# Reading a nanobody interface on a bacterial dehydratase

Let's begin with the surface our nanobody covers. The target is hydroxymyristoyl-ACP dehydratase from Bacteroidota, and the site brings together loops, part of a helix and a strand. Hydrophobic side chains lie beside acidic ones, with backbone groups available for hydrogen bonding.

The target sequence: MKVKDFRITGVIPQRSPIVMVDELTYCDEYSATTKFCIESDNIFCENNFFQEVGIIENIAQTAAAMSGHKLLLNNQPIKLGFIGAIKNLHVYRLPIVFSTIETTVTIENKVMNVQFIKGIVRVGDNIIAECEMKIFLEE

The starting nanobody: QLQLVESGGGLVQAGGSMRLSCAASRNIRFYIMGWHRQAPGKQRELVAKIVGNRTDYADSVKGRFTISRDNTKNTVYLQMNSLKVEDTAVYYCAARLGLFGGVYWGQGTQVTVSS

Backbone model:
């Protein structure tokens, strides 16, 4: 399902300089995809490469955008979330500044206020990172 | 999960130097690493953090303290120079998962600065 055009600031509470997603390009009940162009002054860049902590934050904010899109469609306020755990993190390549990453998160399970998601990050057709993430949602 | 072990604390005279080390049980590149301290009767405060090549310091330690890391040894350091009595505190290594995620803490190491 293609997401109708709206700004990322409508689905997540994060603002510059801590926003690590630009656009929510796909969202359904169980998955979402975002795009993010890495700028040279990004707080998570080192020596012209976007670092692992930035990739982790990008995945988490993609999951937040998925939740925010659902809440917005139901006229509910955006909820805060935080990363509780990460597992099976593999970073095959750090993306260079000015490249665009596409990140897809998929809900694998939900238990109470906890989402278990799979994140996959790509540059073009190439997967550059993946992990599993436990996200705690407010309330 | 992630375990952090601080070392290098002890007694030092004012004006002296000391280097703290924090050994991590896993790859530190996945975390925002930092040092905090807690003086007697005070709240724990951020001293320094490191993200990529960027470092941030509390105003009270700027120019005197330097945070650094060795990713190959999964170790973070705090070089403390020109120590003052008010730097006396328990120093804690911290690893944060994401900007707002959970924080893993070390057990702390005592630094005592005598006049």
């Amino acid at each position: 399902m293609k997401v109708k055009d709206f700004r990322i600031t409508g689905v997540i509470p994060q603002r510059s300089p801590i926003v690590m997603v630009d656009e929510l390009t796909y969202c359904d009940e169980y998955s979402a995809t975002t795009k993010f162009c890495i700028e040279s002054d990004n707080i998570f860049c080192e020596n012209n490469f976007f670092q692992e902590v930035g990739i982790i934050e990008n995945i988490a904010q993609t999951a937040a955008a998925m939740s925010g899109h659902k809440l917005l469609l139901n006229n509910q306020p955006i909820k805060l979330g935080f990363i509780g755990a990460i597992k099976n993190l593999h970073v095959y390549r750090l993306p260079i500044v000015f490249s665009t990453i596409e990140t897809t998160v998929t809900i694998e399970n939900k238990v109470m206020n906890v989402q278990f998601i799979k994140g996959i990050v790509r540059v073009g057709d190439n997967i550059i990172a993946e992990c599993e993430m436990k996200i705690f949602l407010e309330e | 999960q992630l375990q952090l072990v601080e070392s290098g604390g002890g007694l030092v005279q004012a004006g002296g130097s000391m280097r703290l080390s924090c050994a991590a049980s896993r790859n530190i590149r996945f975390y925002i690493m930092g040092w905090h301290r807690q003086a007697p009767g005070k709240q724990r405060e951020l001293v320094a953090k490191i993200v990529g090549n960027r470092t941030d310091y509390a105003d009270s330690v700027k120019g005197r303290f330097t945070i650094s890391r060795d990713n190959t040894k999964n170790t973070v350091y705090l070089q403390m120079n020109s120590l003052k009595v008010e730097d006396t505190a328990v120093y804690y290594c911290a690893a944060r998962l994401g900007l707002f995620g959970g924080v893993y803490w070390g057990q702390g190491t005592q630094v005592t600065v005598s006049s």

Every structure and binding effect here is predicted by computer, not measured. Residues are numbered sequentially along each chain, rather than by an antibody scheme. Each variant is made from, and compared with, the best design so far, which we'll call the parent sequence.

## 1. L99V

The binder with L99V is predicted to be a weaker hit than the parent sequence. In CDR3, L99 rests against the target's I18, F44 and E57, with a backbone hydrogen bond to E57. Valine gives no reliable pose, so we can only infer that its shorter side chain fills this space poorly. Leucine stays.

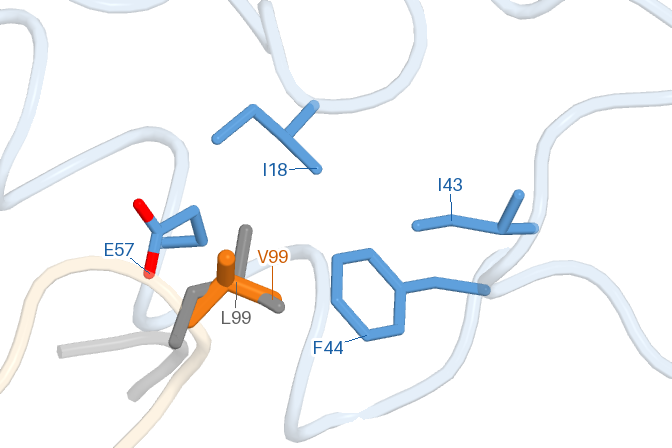
L99V near target I18, F44 and E57, with the old side chain gray, the new one orange and target residues blue. Dashes in these pictures mark polar contacts in a single prediction; some don't hold up in repeat predictions, and the text doesn't count them.

## 2. R54N

The R54N variant is one to drop, with worse predicted binding. From CDR2, R54 hydrogen-bonds to the backbone of target D41 and N42 and leans on I43. The variant cannot be placed with confidence; perhaps asparagine lacks the reach.

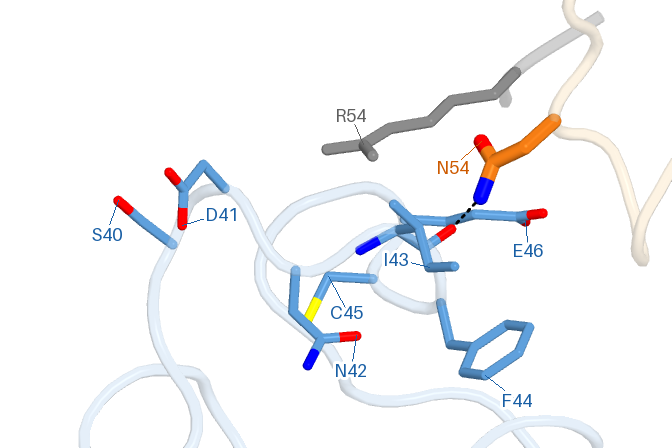
R54N beside the target stretch from S40 to E46.

## 3. F30L

The sequence containing F30L is expected to bind about as tightly as before. F30, in CDR1, touches target E52 and L89, and leucine keeps both while adding I56. Elsewhere, some hydrogen bonds form while others and a salt bridge disappear, possibly evening things out. We keep phenylalanine.

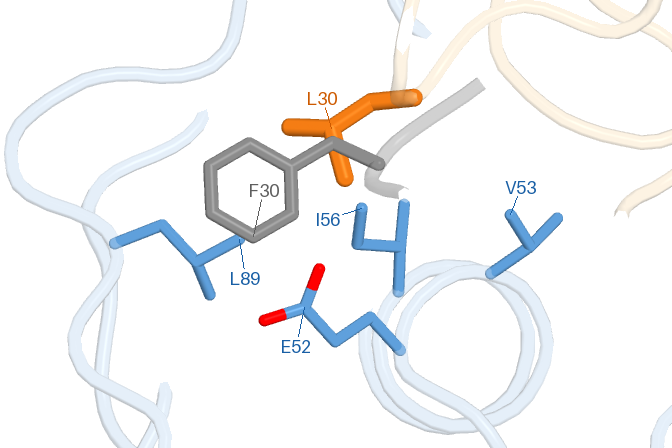
F30L with target E52, V53, I56 and L89.

## 4. G52H

Modelling places G52H below the parent sequence. G52, in CDR2, only grazes target E46, and histidine yields no dependable pose. Its ring may be too bulky here, and we leave it behind.

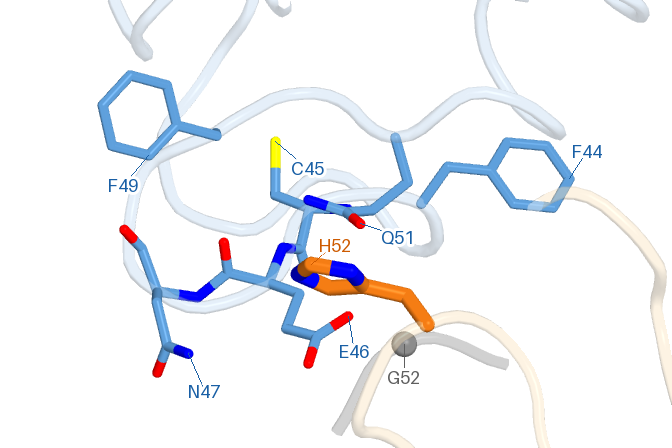
G52H laid onto the earlier pose, near target F44, E46 and Q51.

## 5. N53R

The binder with N53R is predicted to be a far stronger hit and becomes the parent sequence. In CDR2, asparagine lies against target E46. Arginine instead packs against D41 and I43, hydrogen-bonds to the backbone of S40 and D41, and pairs backbone to backbone with I43.

A long, positive side chain plausibly suits this acidic stretch and its carbonyls. Meanwhile, binder I32 picks up target V53, and binder R54 loses its hydrogen bonds to D41 and N42, suggesting those bonds are dispensable in this setting.

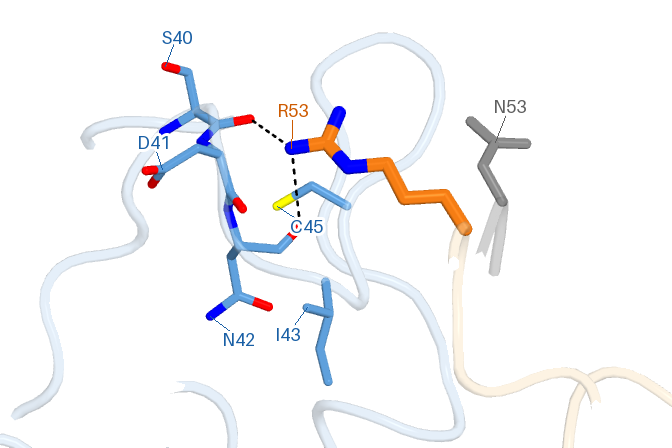
N53R near target S40, D41 and I43, with the old binder laid onto the new pose.

## 6. R29G+G98L+F100H

We drop the R29G+G98L+F100H variant, whose predicted binding is far worse. In the parent sequence, R29 of CDR1 forms a salt bridge with target E52. In CDR3, G98 skims target E57 and I83, and F100 covers I18. Lost charge, added bulk or weaker hydrophobic packing could each matter, but with combined mutations and no trustworthy pose, we cannot assign blame.

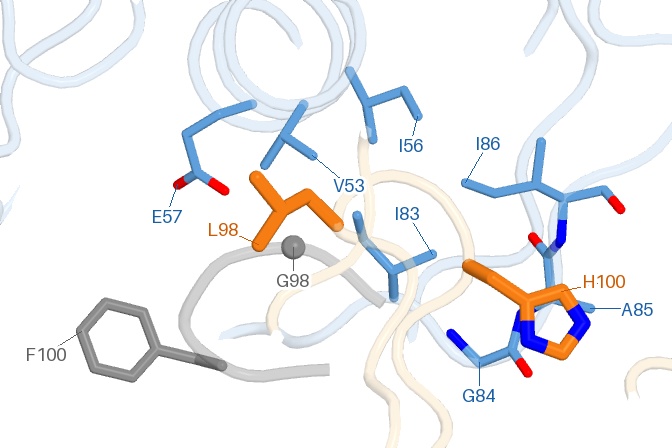
G98L+F100H laid onto the earlier pose, near target I56, E57 and I83 to I86.

## 7. L99F

The sequence containing L99F is modelled to bind far more loosely, so leucine stays. No convincing pose emerges to replace leucine's fit against target I18, F44 and E57. Since smaller valine also loses, this spot seems to select for shape as well as hydrophobicity.

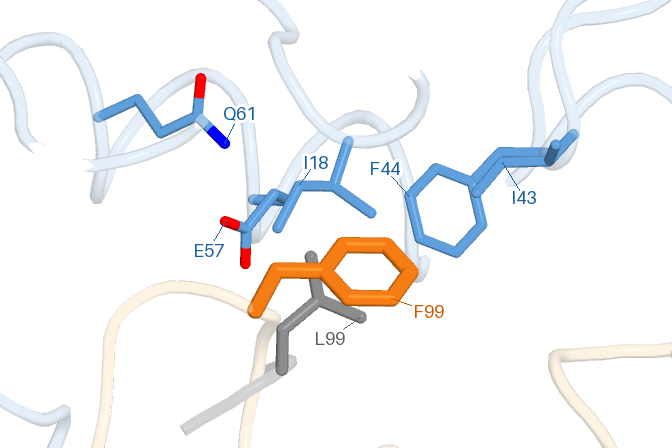
L99F among target I18, F44, E57 and Q61.

## 8. G52V

The calculation puts G52V above the parent sequence, and we carry it forward. Where glycine hardly reaches target I43, F44 and E46, valine sits against F44, E46 and Q51. It probably fills a small gap that histidine does not suit. Neighbouring contacts rearrange too: binder R54 regains its bond to target D41, R53 loses its bonds to S40 and D41, and I32 leaves target V53.

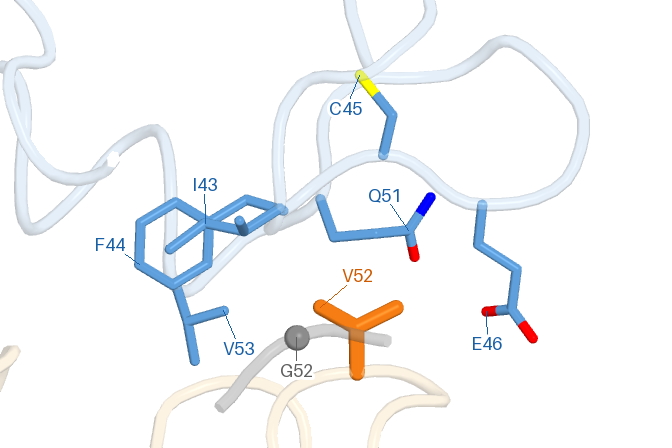
G52V with target F44, E46, Q51 and V53.

## 9. R26L+F30Y+G102Q

The binder with R26L+F30Y+G102Q is a stronger predicted hit, and all three mutations enter the parent sequence. In CDR1, position 26 makes no lasting contact before or after, while Y30 adds target I56 to E52 and L89. In CDR3, Q102 preserves the backbone pairing with target I83 and adds packing against G84. The extra contacts may help, but the credit belongs to the set.

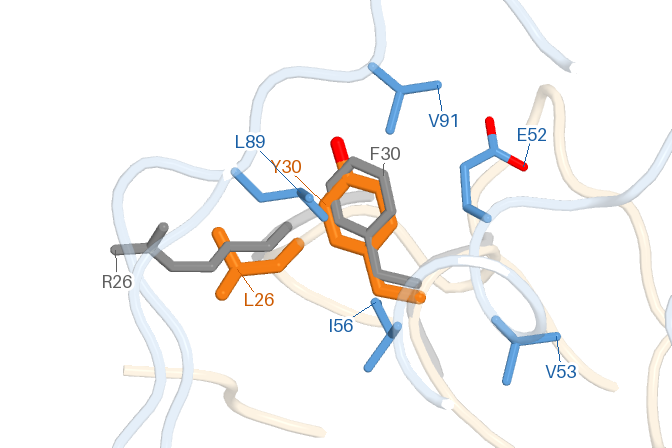
F30Y+R26L, with target E52, I56 and L89.

## 10. Y30F

The Y30F variant brings no clear predicted gain or loss, so tyrosine stays. Without the hydroxyl, the ring still meets target E52 and L89 but loses I56, while binder R53 gains a salt bridge to target E46. Tyrosine alone therefore seems unlikely to explain the previous improvement.

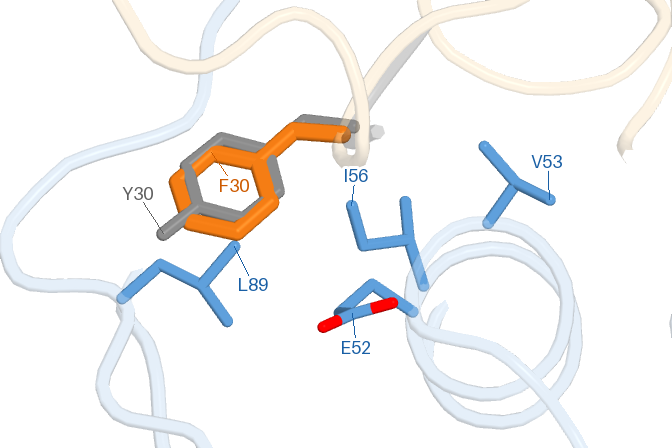
Y30F beside target E52, V53, I56 and L89.

## 11. V51G

The sequence containing V51G is predicted to bind far more loosely. V51, in CDR2, rests on target F44. Glycine has no side chain to offer, and binder R54 also loses its contact with target I43. Valine, which we keep, may both cover the aromatic ring and support the binder's loop.

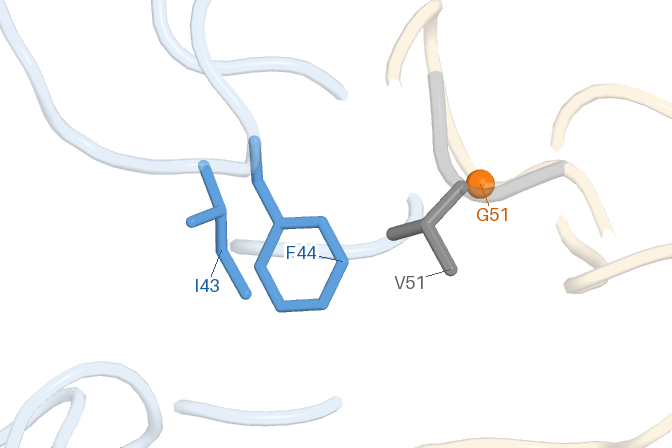
V51G next to target I43 and F44.

## 12. V52L

Modelling ranks V52L below the parent sequence. Leucine retains target F44, E46 and Q51 and adds V53. Binder V51 also reaches V53, and R53 forms a salt bridge with target E46. These contacts don't explain the loss, though the larger side chain may fit with some strain. Valine stays.

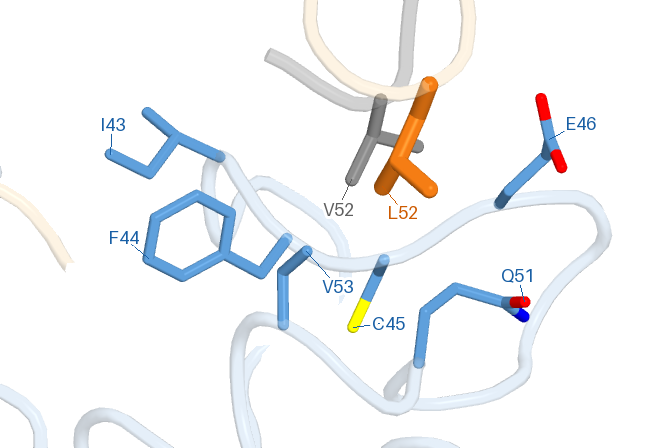
V52L among target F44, E46, Q51 and V53.

## 13. Q102K

The binder with Q102K is predicted to be a comparable hit, and we retain glutamine. Both residues pair with the backbone of target I83 and lie against G84, although binder Y30 loses target I56 in the variant. An interaction made through the backbone plausibly tolerates either long side chain.

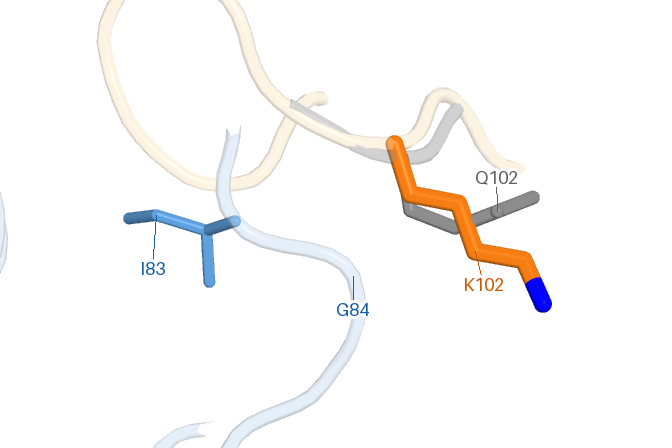
Q102K alongside target I83 and G84.

## 14. Y30L

The Y30L variant is out, with far worse computed binding. Leucine holds target E52 and L89 but loses I56, and the pose shifts. Binder Q102 lets go of target I83 and G84, even as R53 and R54 gain polar contacts.

Remember that leucine is tolerated here in the starting sequence. Its effect apparently depends on the rest of the binder, and the cost now may come from leaving the target's strand.

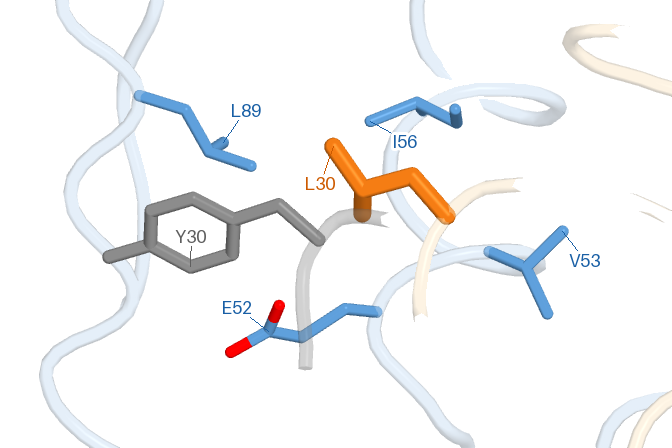
Y30L with target E52, V53, I56 and L89.

## 15. G98I

The sequence containing G98I is expected to bind far more loosely. Glycine only brushes target E57 and I83, yet isoleucine leaves us without a credible pose. CDR3 may need glycine's small size or backbone freedom, so a light contact need not mean spare room. Glycine stays.

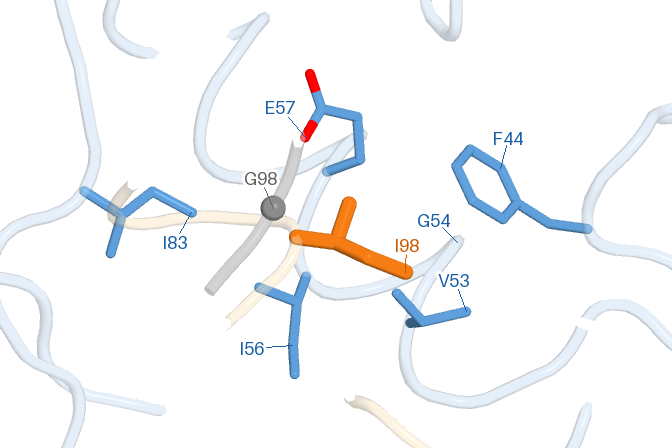
G98I laid onto the earlier pose, near target V53, I56, E57 and I83.

## 16. R29Y

The prediction places R29Y below the parent sequence, so arginine stays. Tyrosine gives up the salt bridge to target E52 for packing against E46 and Q51, a hydrogen bond to E46 and backbone pairing with V53. Binder Y30 also loses target I56. The new contacts apparently fail to repay those losses.

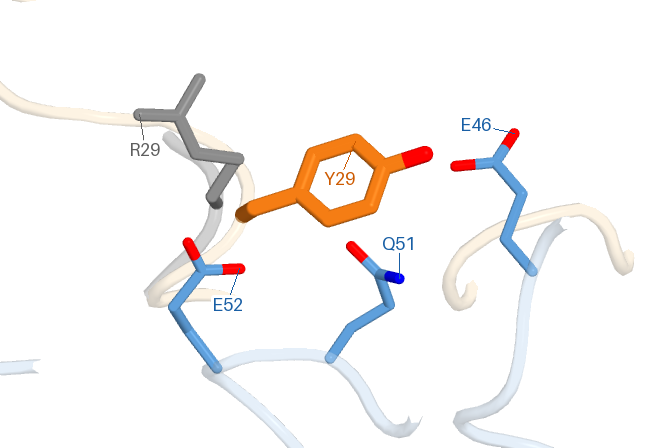
R29Y near target E46, Q51 and E52.

## 17. Y30M+R54L+F100W

The binder with Y30M+R54L+F100W is a far weaker predicted hit, and we set it aside. In the parent sequence, Y30 meets target E52, I56 and L89, R54 meets I43, and F100 meets I18. Now the pose moves: M30 scarcely reaches target I86, L54 has no stable partner, and W100 only grazes Q14, I18, F44 and E57. Contacts fade in all three CDRs, so we cannot single out one mutation.

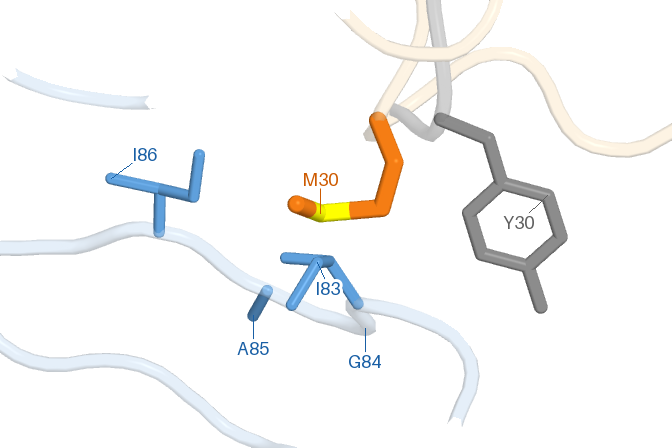
Y30M near target I83 to I86, with the old binder laid onto the new pose.

## What this target wants

The best design in the series carries R26L+F30Y+G52V+N53R+G102Q. Its interface is confidently modelled, and its predicted binding is far better than that of the start.

Its sequence: QLQLVESGGGLVQAGGSMRLSCAASLNIRYYIMGWHRQAPGKQRELVAKIVVRRTDYADSVKGRFTISRDNTKNTVYLQMNSLKVEDTAVYYCAARLGLFGQVYWGQGTQVTVSS

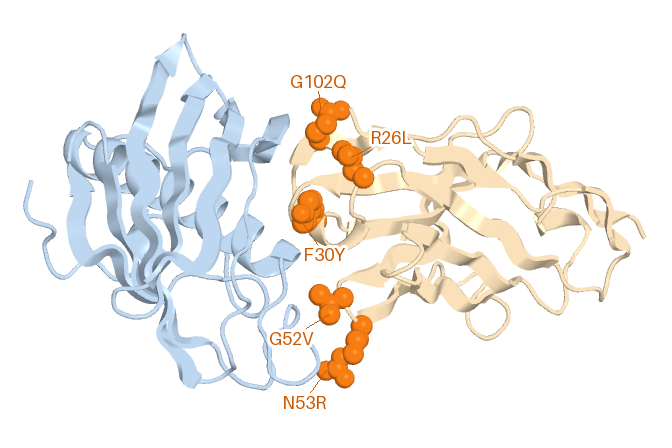
The final complex, with the target pale blue, the binder pale orange and side chains that differ from the start as orange spheres.

So what do the predictions favor? In CDR2, they favor compact valines at 51 and 52 against target F44, followed by arginines at 53 and 54. N53R gives the largest gain from a single mutation, although its contacts vary; in the final model, R53 lies against target E46 and R54 against I43.

In CDR3, they favor glycine at 98 and leucine at 99, the latter fitted against target I18, F44 and E57. Glutamine or lysine serves at 102, pairing with the backbone of target I83. Binder L97 covers target I83, A85 and I86, and F100 covers I18, though neither is tested alone. In CDR1, the preference is for arginine at 29, opposite target E52, and tyrosine or phenylalanine at 30.

The predictions argue against stripping the side chain from 51, going larger than valine at 52, adding bulk at 98, resizing 99 or giving up these arginines. On this surface, they favor side chains of fitting size and charge, even over alternatives that make more contacts.